# Side-chain swaps in a minibinder against a 3'-5' exonuclease-like protein

The target is a 3'-5' exonuclease-like protein from Syzygium oleosum.

Target sequence: MSSHEISIIDHEIKEYTHNIYTVTFHDYSIQTMVTHSHSIATDWLTSCSSELRDVGSSRNSGLHIIGLDIGWFPNLHDQDNPVALLQIAVGMRCLIFLFQHELGIPQSLIDFLGNCSYVFVGVGIHDNVQKLVNHHGLNVTNVKDLHDWAEGCDRAEGPLS

Starting binder: MIEEYLEKIEKKVEELEEILKEKVDEEEFDEIYKMFTYAIKSLLAQALIAVIIEEKEKKKKKK

A model of the two together, with the target as the first chain:
């Protein structure tokens, strides 16, 4: 019997290009797209860009905050494995993009990560961004580590790489 | 074990939620809320990735 309460609904998409899941825990319900397809990722990113632009024009002159994380498949050769996936969270939606060597990087992802209107946030994000540059040549323009937002914390160590 | 990993994630999310509740009366609560909820969303995405990997391993064993 499972003792965890995180619930994942597989939407059982019949195409090989992507899957859609809903991840729930407490009041969080996050619809997550998982894809290696450049066209599906592009459509997802474009819909987010349009949605963010509409909200920003109504009341907010600040930057849009977007969640960013990276991951690996745990059964590969661990120490030198390239980054295997990228997580982008906008509101209650998430994209998990699966890097595939043969397909390269979609231009829409390059443009999204380089958009000066966004601030990408995460824990340990500077290290993650360095790995994206090293492994895939992906630059992320504006980043903020969540620890850096805890102003007033006495963090004399500074950023650790 | 996947179950132990998911329980660990749940505990981390609950810890962040408790801290968030303690901050509800702070003047900067909107910013604090955004900061913590993105951390929680990242943890939930990690849970999803673990489940996807576990399901793929089960399918390999059934072949």
């Amino acid at each position: 019997m499972s003792s965890h309460e995180i619930s994942i609904i597989d939407h059982e998409i019949k195409e090989y290009t992507h899957n859609i899941y809903t991840v729930t825990f407490h009041d969080y319900s996050i619809q997550t797209m998982v894809t290696h397809s450049h066209s599906i990722a592009t459509d997802w990113l474009t819909s987010c860009s349009s949605e963010l632009r509409d909200v920003g024009s109504s009341r907010n002159s600040g930057l849009h905050i977007i969640g960013l994380d990276i991951g690996w498949f745990p059964n590969l050769h661990d120490q030198d494995n390239p980054v295997a996936l990228l997580q982008i969270a906008v509101g209650m939606r998430c994209l998990i993009f699966l890097f595939q060597h043969e397909l390269g990087i979609p231009q829409s992802l390059i443009d999204f990560l380089g958009n000066c209107s966004y601030v990408f946030v995460g824990v340990g994000i500077h290290d993650n961004v360095q790995k994206l540059v090293n492994h895939h040549g992906l630059n992320v323009t504006n980043v903020k580590d969540l620890h850096d937002w805890a102003e007033g914390c006495d963090r004399a160590e500074g950023p650790l790489s | 074990m996947i179950e132990e990993y998911l329980e660990k994630i749940e505990k981390k999310v609950e810890e962040l939620e408790e801290i968030l509740k303690e901050k509800v009366d702070e003047e900067e609560f909107d910013e604090i809320y955004k900061m913590f909820t993105y951390a929680i969303k990242s943890l939930l995405a990690q849970a999803l990735i673990a489940v996807i990997i576990e399901e793929k391993e089960k399918k390999k064993k059934k072949k």

Nothing here has been assayed: all structures and effects on binding are a model's predictions.

## Trial 1

The binder first receives p.Glu10Ser + p.Glu31Ile + p.Ile49Lys. Its Glu10 hydrogen-bonds to the backbone of target Glu5 and Ile6, its Glu31 touches target Trp149, and its Ile49 rests against target Leu85 and Ile96. The calculation strongly disfavors the set, and the starting design remains the current lead. No reliable complex emerges. A charge among hydrophobic side chains is a plausible cause, though the swaps cannot be separated.

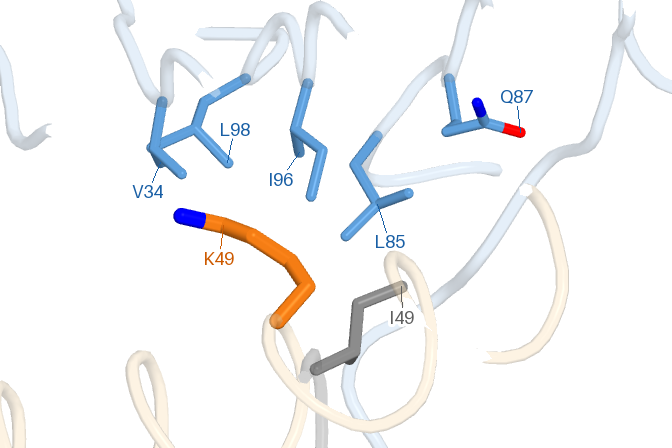
Binder p.Ile49Lys, with the old side chain gray and the new orange, near target Leu85, Gln87 and Ile96 in blue. In every panel, a dashed line is a polar contact in that particular model; only those that persist from model to model count as bonds in the text.

## Trial 2

The swap p.Glu17Gly removes a first-helix side chain that hydrogen-bonds to target His26. It is expected to reduce affinity sharply. The model cannot place this binder with confidence; besides losing the bond, glycine probably destabilizes the helix.

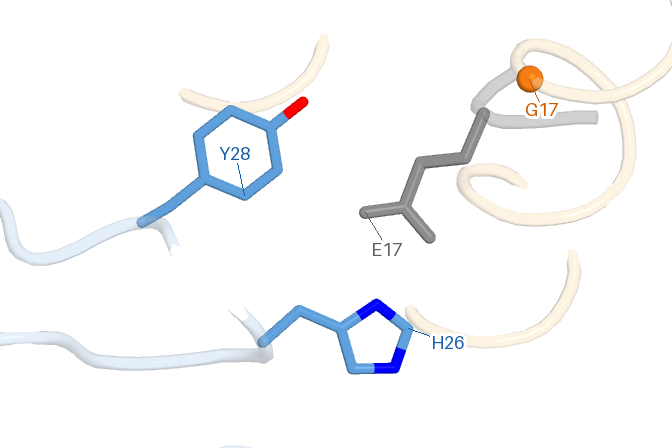
Binder p.Glu17Gly, overlaid on the earlier pose, near target His26 and Tyr28.

## Trial 3

In the second helix, p.Ser42Asn replaces a serine that hydrogen-bonds to target Asp69. The variant is superior by the score and becomes the current lead. Asparagine lies against target Gly67 and Asp69 and hydrogen-bonds to the backbone of target Leu68 and Val121, while its own backbone bonds to target Gln87. The longer amide, both donor and acceptor, likely reaches partners that serine cannot.

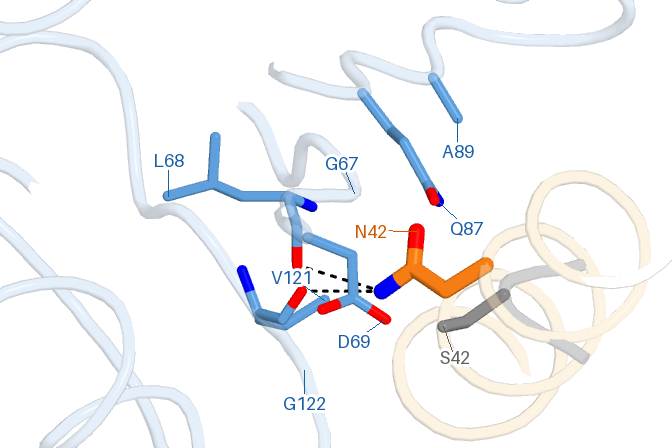
Binder p.Ser42Asn among target Gly67, Leu68, Asp69, Gln87 and Val121.

## Trial 4

Next comes p.Lys11Arg + p.Met35Ile + p.Ile53Lys. The lysine has no stable partner, the methionine touches target Val121, Lys144, Leu146 and Trp149, and binder Ile53 meets target Pro74. The result is far inferior by the score. Binder Ile35 keeps only target Leu146 and Trp149, Lys53 adds target Phe73, and binder Ile32 and Phe36 leave the tryptophan. Looser packing around that ring may contribute.

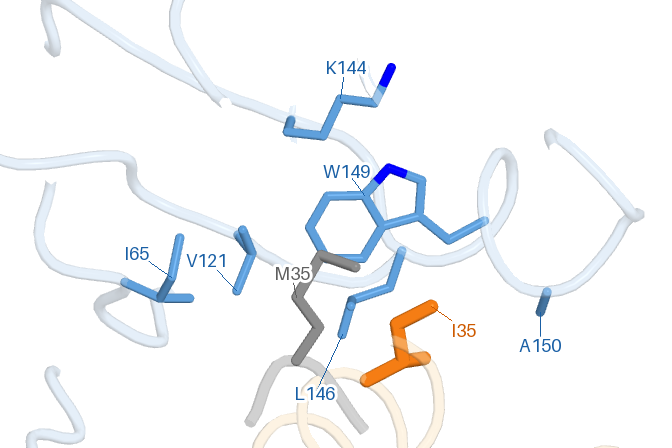
Binder p.Met35Ile near target Val121, Lys144, Leu146 and Trp149.

## Trial 5

In p.Lys23Ile + p.Phe36Arg + p.Lys41Ser, binder Lys23 grazes target Cys153, Phe36 covers target Leu146 and Trp149, and Lys41 touches target Ile30 and bonds to the target's Gly91 backbone. The combination is heavily disfavored by the calculation. Serine preserves both contacts at position 41, but arginine finds no steady partner, which points to lost hydrophobic cover at 36.

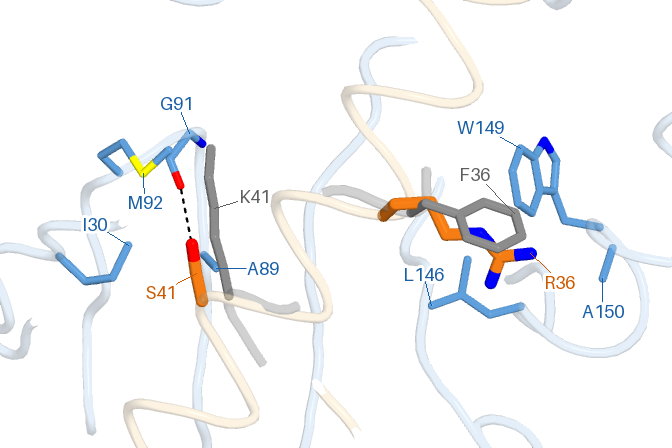
Binder p.Lys41Ser + p.Phe36Arg with target Ile30, Gly91, Leu146 and Trp149.

## Trial 6

The set p.Phe36Leu + p.Tyr38Gly + p.Asn42Leu + p.Ile49Val runs along the second helix. It alters the phenylalanine on target Trp149, a tyrosine spanning target Ile65, Ala89 and Val121, the backbone-bonding asparagine, and the isoleucine on target Leu85, Gln87 and Ile96. It is expected to reduce affinity greatly. Binder Leu36 keeps only target Leu146, Val49 keeps only target Leu85, and Gly38 makes almost no contact. Binder Leu42 fits but forms no hydrogen bonds. Any of these losses could matter.

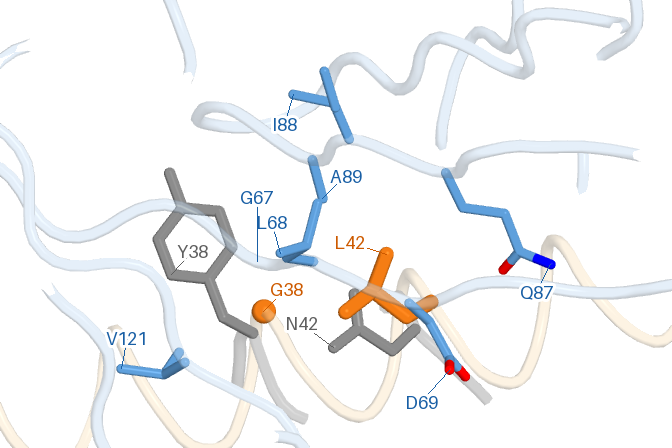
Binder p.Asn42Leu + p.Tyr38Gly near target Gly67, Leu68, Ala89 and Val121.

## Trial 7

With p.Glu31Asp + p.Leu48Gly + p.Ile53Met, the binder changes a glutamate beside target Asn60, a leucine nestled among target Ile8, Tyr21, Val23 and Thr32, and an isoleucine on target Pro74. By the score, this is much inferior. Aspartate and glycine only brush the target, while methionine shifts to target Phe73. Emptying the leucine's hydrophobic site is probably the largest cost.

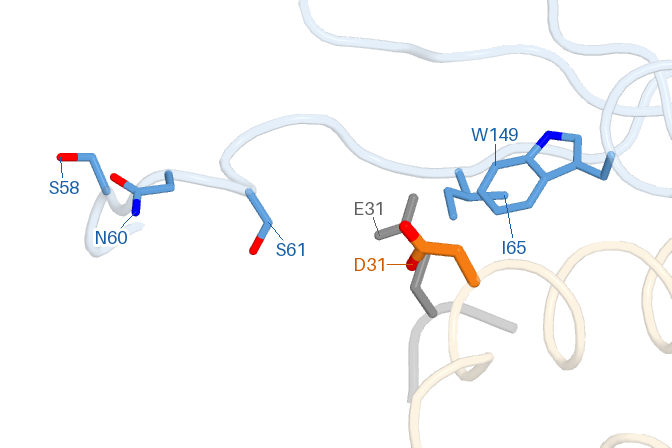
Binder p.Glu31Asp near target Asn60, Ile65 and Trp149.

## Trial 8

The single swap p.Gln46Thr replaces a residue in faint contact with target Asp69 and Gln87. The calculation disfavors it strongly and gives no dependable binding geometry. Such light contacts do not explain the loss, though beta-branched threonine may suit the helix less well.

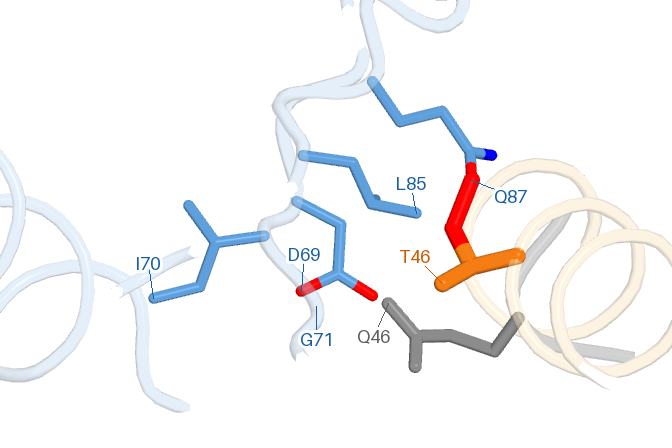
Binder p.Gln46Thr near target Asp69 and Gln87.

## Trial 9

Consider p.Ile19Met + p.Met35Ile + p.Tyr38Ala + p.Ile52Leu. In order, the old residues touch target Leu160, the patch around target Trp149, a broad surface including target Ile65 and Val121, and target Tyr21. The set is expected to enhance affinity, and all four swaps enter the current lead.

Binder Met19 reaches target Ala150 and Cys153, and Ile35 touches target Ile65, Val121 and Trp149. Alanine retains just target Val121, while leucine stays on target Tyr21. The tyrosine is thus dispensable here despite its extensive contacts. Since p.Met35Ile also appears in the losing trial 4, its value may depend on its neighbors, or other swaps may decide both outcomes.

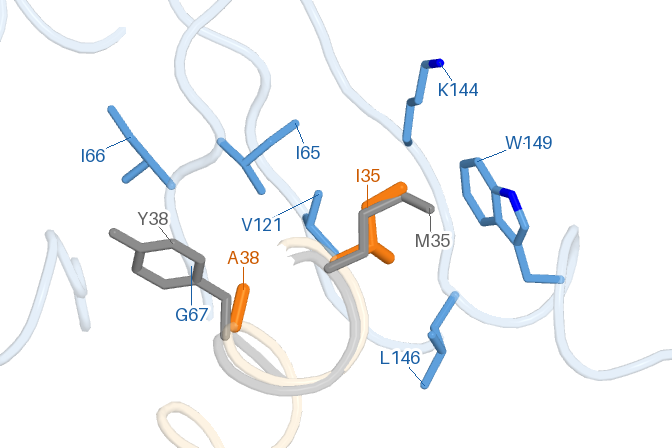
Binder p.Tyr38Ala + p.Met35Ile near target Ile65, Val121 and Trp149.

## Trial 10

In p.Glu18Met + p.Ile40Trp + p.Asn42Phe + p.Leu48Ile, the glutamate has no lasting contact, binder Ile40 leans on target Tyr28, the asparagine bonds to target backbone, and the leucine fills the site by target Val23. The variant is far inferior by the score, and its placement is uncertain. The bulky rings may crowd the interface, and phenylalanine cannot reproduce the amide's hydrogen bonds.

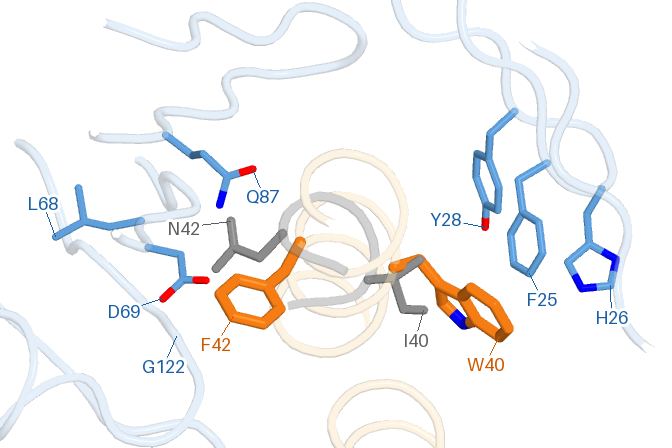
Binder p.Asn42Phe + p.Ile40Trp near target Tyr28, Leu68 and Gln87.

## Trial 11

The swap p.Glu22Trp changes a first-helix residue with no steady target partner. It is expected to reduce affinity severely. No trustworthy complex is predicted, and the old contacts offer no explanation.

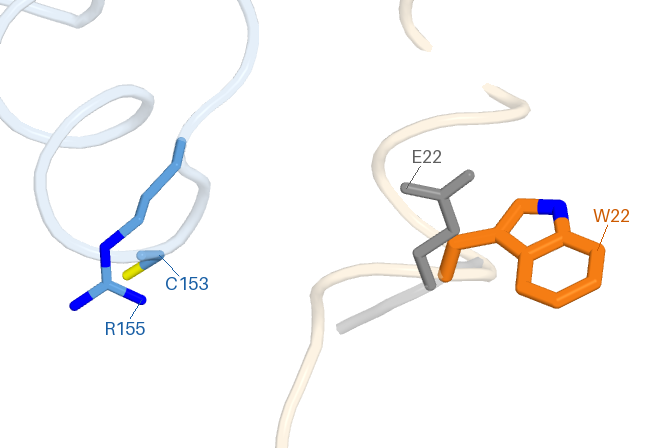
Binder p.Glu22Trp near target Cys153 and Arg155.

## Trial 12

With p.Phe36Asp, an acid replaces the ring lying on target Leu146 and Trp149. This is strongly disfavored by the calculation, which settles on no clear binding mode. A carboxylate probably gives up water on this nonpolar patch with little in return, consistent with arginine's failure to settle there in trial 5.

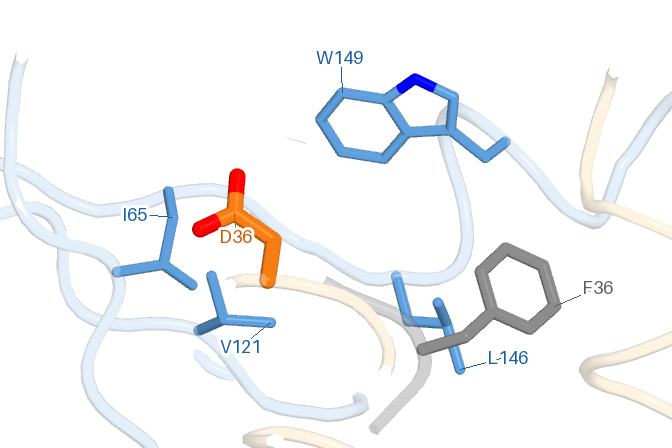
Binder p.Phe36Asp, overlaid on the earlier pose, near target Leu146 and Trp149.

## Trial 13

Late in the second helix, p.Glu57Asp shortens a side chain without regular target contact. The score is essentially unchanged, and the current lead stays. Aspartate also finds no partner and keeps the charge, which likely explains the indifference.

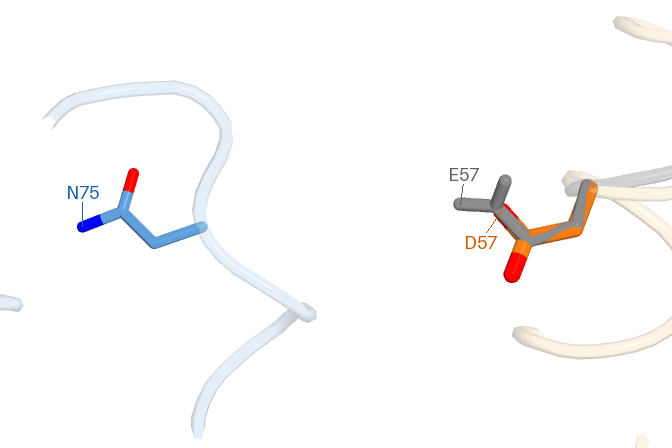
Binder p.Glu57Asp near target Asn75.

## Trial 14

The swaps p.Glu17Met + p.Phe36Leu + p.Lys41Ala replace the glutamate bonded to target His26, the ring on target Leu146 and Trp149, and the lysine touching target Ile30, Ala89 and Gly91. The calculation favors the trio, which joins the current lead.

Methionine lies against target His26 and Tyr28, leucine keeps target Trp149, and alanine hardly reaches the lysine's partners. Elsewhere, binder Glu14 gains target Phe25 and a hydrogen bond to His26, binder Leu16 gains target Pro159, and binder Ile35 and Ala38 lose target Val121. Closer engagement of the first helix may outweigh the losses, though no swap can be credited alone. Unlike glycine at 17, methionine offers both helix support and a packing surface.

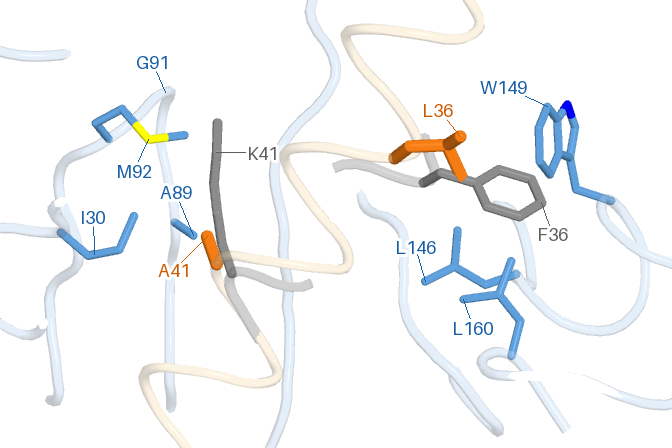
Binder p.Lys41Ala + p.Phe36Leu with target Ile30, Gly91 and Trp149.

## Trial 15

In p.Lys11Arg + p.Lys34Glu + p.Ile53Lys, binder Lys11 has no fixed partner, Lys34 touches target Ile65, and Ile53 meets target Phe73 and Pro74. Affinity is expected to stay about level, and nothing is carried forward. Arginine remains free, glutamate keeps target Ile65, and the new lysine touches target Trp72 and Pro74. The carbon stems of charged residues apparently suffice here. Two of these swaps recur from trial 4, hinting that p.Met35Ile is the costly one in that earlier setting.

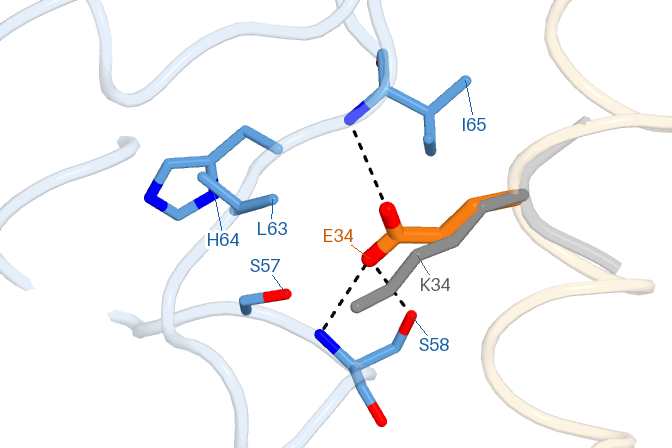
Binder p.Lys34Glu near target His64 and Ile65.

## Trial 16

The set p.Leu6His + p.Glu7Leu + p.Val13Leu + p.Ile49Leu alters a leucine grazing target Ile6, an unengaged glutamate, a valine on target Phe25, and the isoleucine on target Leu85, Gln87 and Ile96. It proves much inferior by the score. Histidine settles on target Ile6, binder Leu13 adds target Tyr28, and binder Leu49 keeps the same partners, so local contacts explain little. However, binder Lys12 and Glu15 lose target Pro159, and binder Glu14 loses its hydrogen bond, suggesting a displaced first helix.

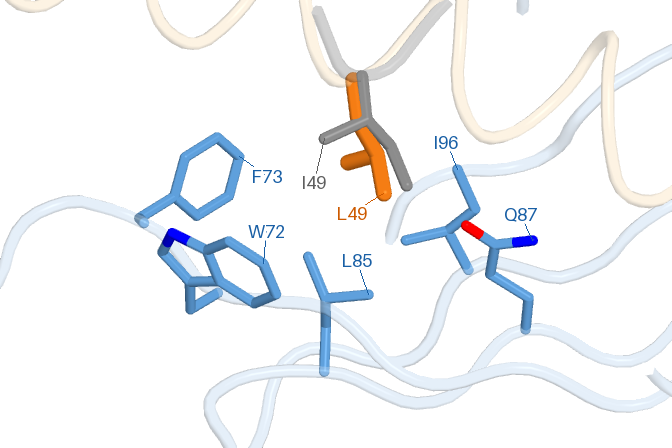
Binder p.Ile49Leu among target Leu85, Gln87 and Ile96.

## Trial 17

Next is p.Glu15Asn + p.Met17Phe + p.Leu48Ser + p.Ile52Leu's successor, p.Leu52Lys. The old residues touch, respectively, target Pro159, target His26 and Tyr28, the hydrophobic site around target Val23, and target Tyr21. A large reduction in affinity is expected, with no convincing docked structure. Putting polar groups in place of both leucines is a likely cause, echoing trial 7.

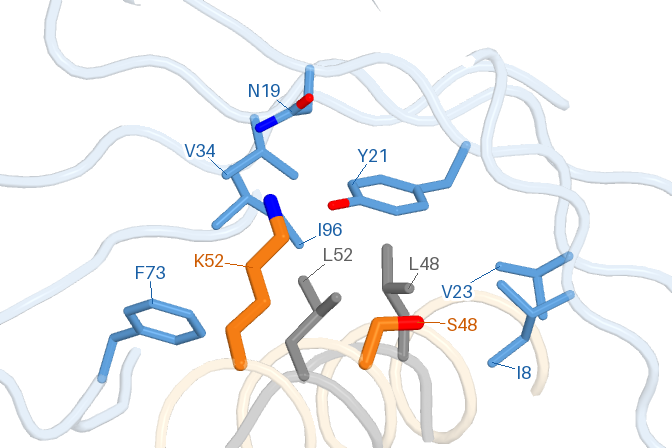
Binder p.Leu48Ser + p.Leu52Lys, overlaid on the earlier pose, near target Ile8, Tyr21 and Val23.

## Trial 18

Of the residues changed by p.Glu7Lys + p.Val13Ile + p.Asp30Glu + p.Glu54Asp, only the valine has a steady partner, target Phe25. The calculation shows no clear preference, so the current lead stands. Isoleucine keeps that contact and lysine reaches target Ser3, while binder Leu44 loses target Phe25. The swaps seem too conservative or peripheral to matter much.

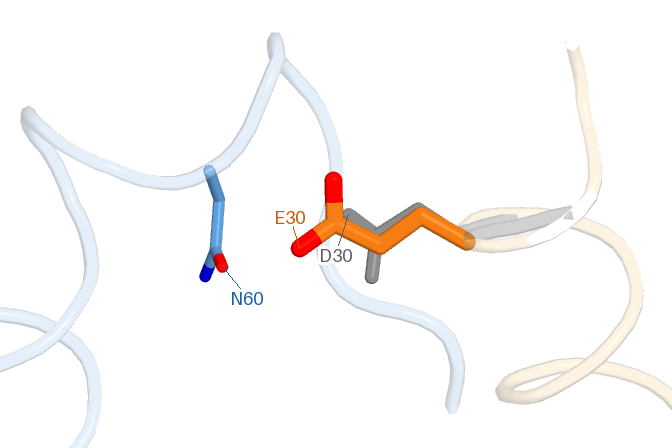
Binder p.Asp30Glu near target Asn60.

## Trial 19

In p.Leu36Glu + p.Ala38Leu + p.Ile40Leu + p.Asn42Asp, the old leucine rests on target Trp149, the alanine skims the target strand around Ile66, the isoleucine touches target Tyr28, and the asparagine bonds to target Leu68 and Val121. The calculation heavily disfavors the set and leaves the binder's position unresolved. Charge at 36 is again suspect, as is aspartate, whose side chain cannot donate the amide's hydrogen bonds.

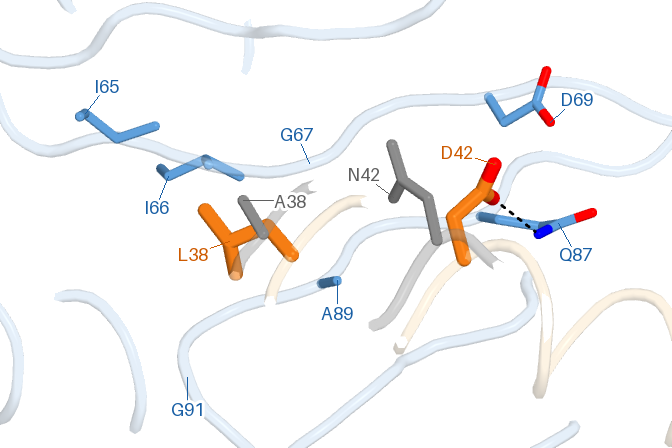
Binder p.Asn42Asp + p.Ala38Leu near target Ile65, Gly67, Asp69 and Gln87.

## What this target wants

The best design is that of trial 14, far superior to the start by the score and with a confidently predicted interface. It carries p.Glu17Met + p.Ile19Met + p.Met35Ile + p.Phe36Leu + p.Tyr38Ala + p.Lys41Ala + p.Ser42Asn + p.Ile52Leu.

Final binder: MIEEYLEKIEKKVEELMEMLKEKVDEEEFDEIYKILTAAIANLLAQALIAVLIEEKEKKKKKK

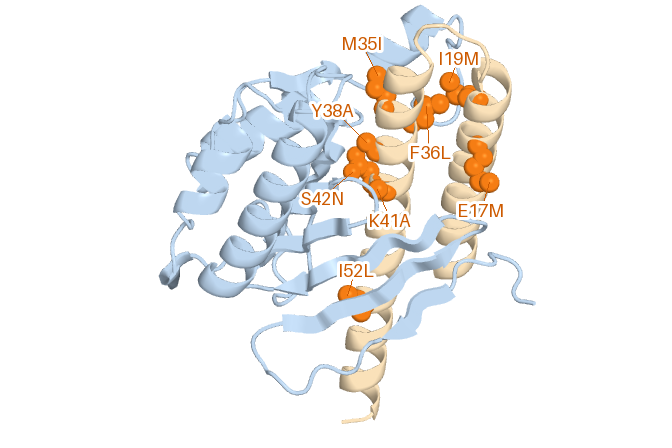
The final complex, with the target pale blue, the binder pale orange and side chains that differ from the start as orange spheres.

The predictions favor a largely hydrophobic face on the second helix. Binder Leu44, Leu48 and Leu52 cover the region of target Ile6, Ile8, Tyr21 and Val23; binder Ile49 meets target Leu85 and Ile96; and binder Ile32, Ile35 and Leu36 surround target Trp149. Within that face they favor asparagine at 42, bonding to target backbone, the only gain traced to a single swap. Alanine can suffice at 38 and 41. On the first helix, the favored design uses Glu10 and Glu14 for hydrogen bonds and Met17 to cover target His26 and Tyr28.

The predictions argue against the single swaps to glycine at 17, tryptophan at 22, aspartate at 36 and threonine at 46. With less certainty, because the swaps come in groups, they also favor avoiding other charges at 36, lysine at 49, small or polar residues at 48, and replacements for the amide at 42.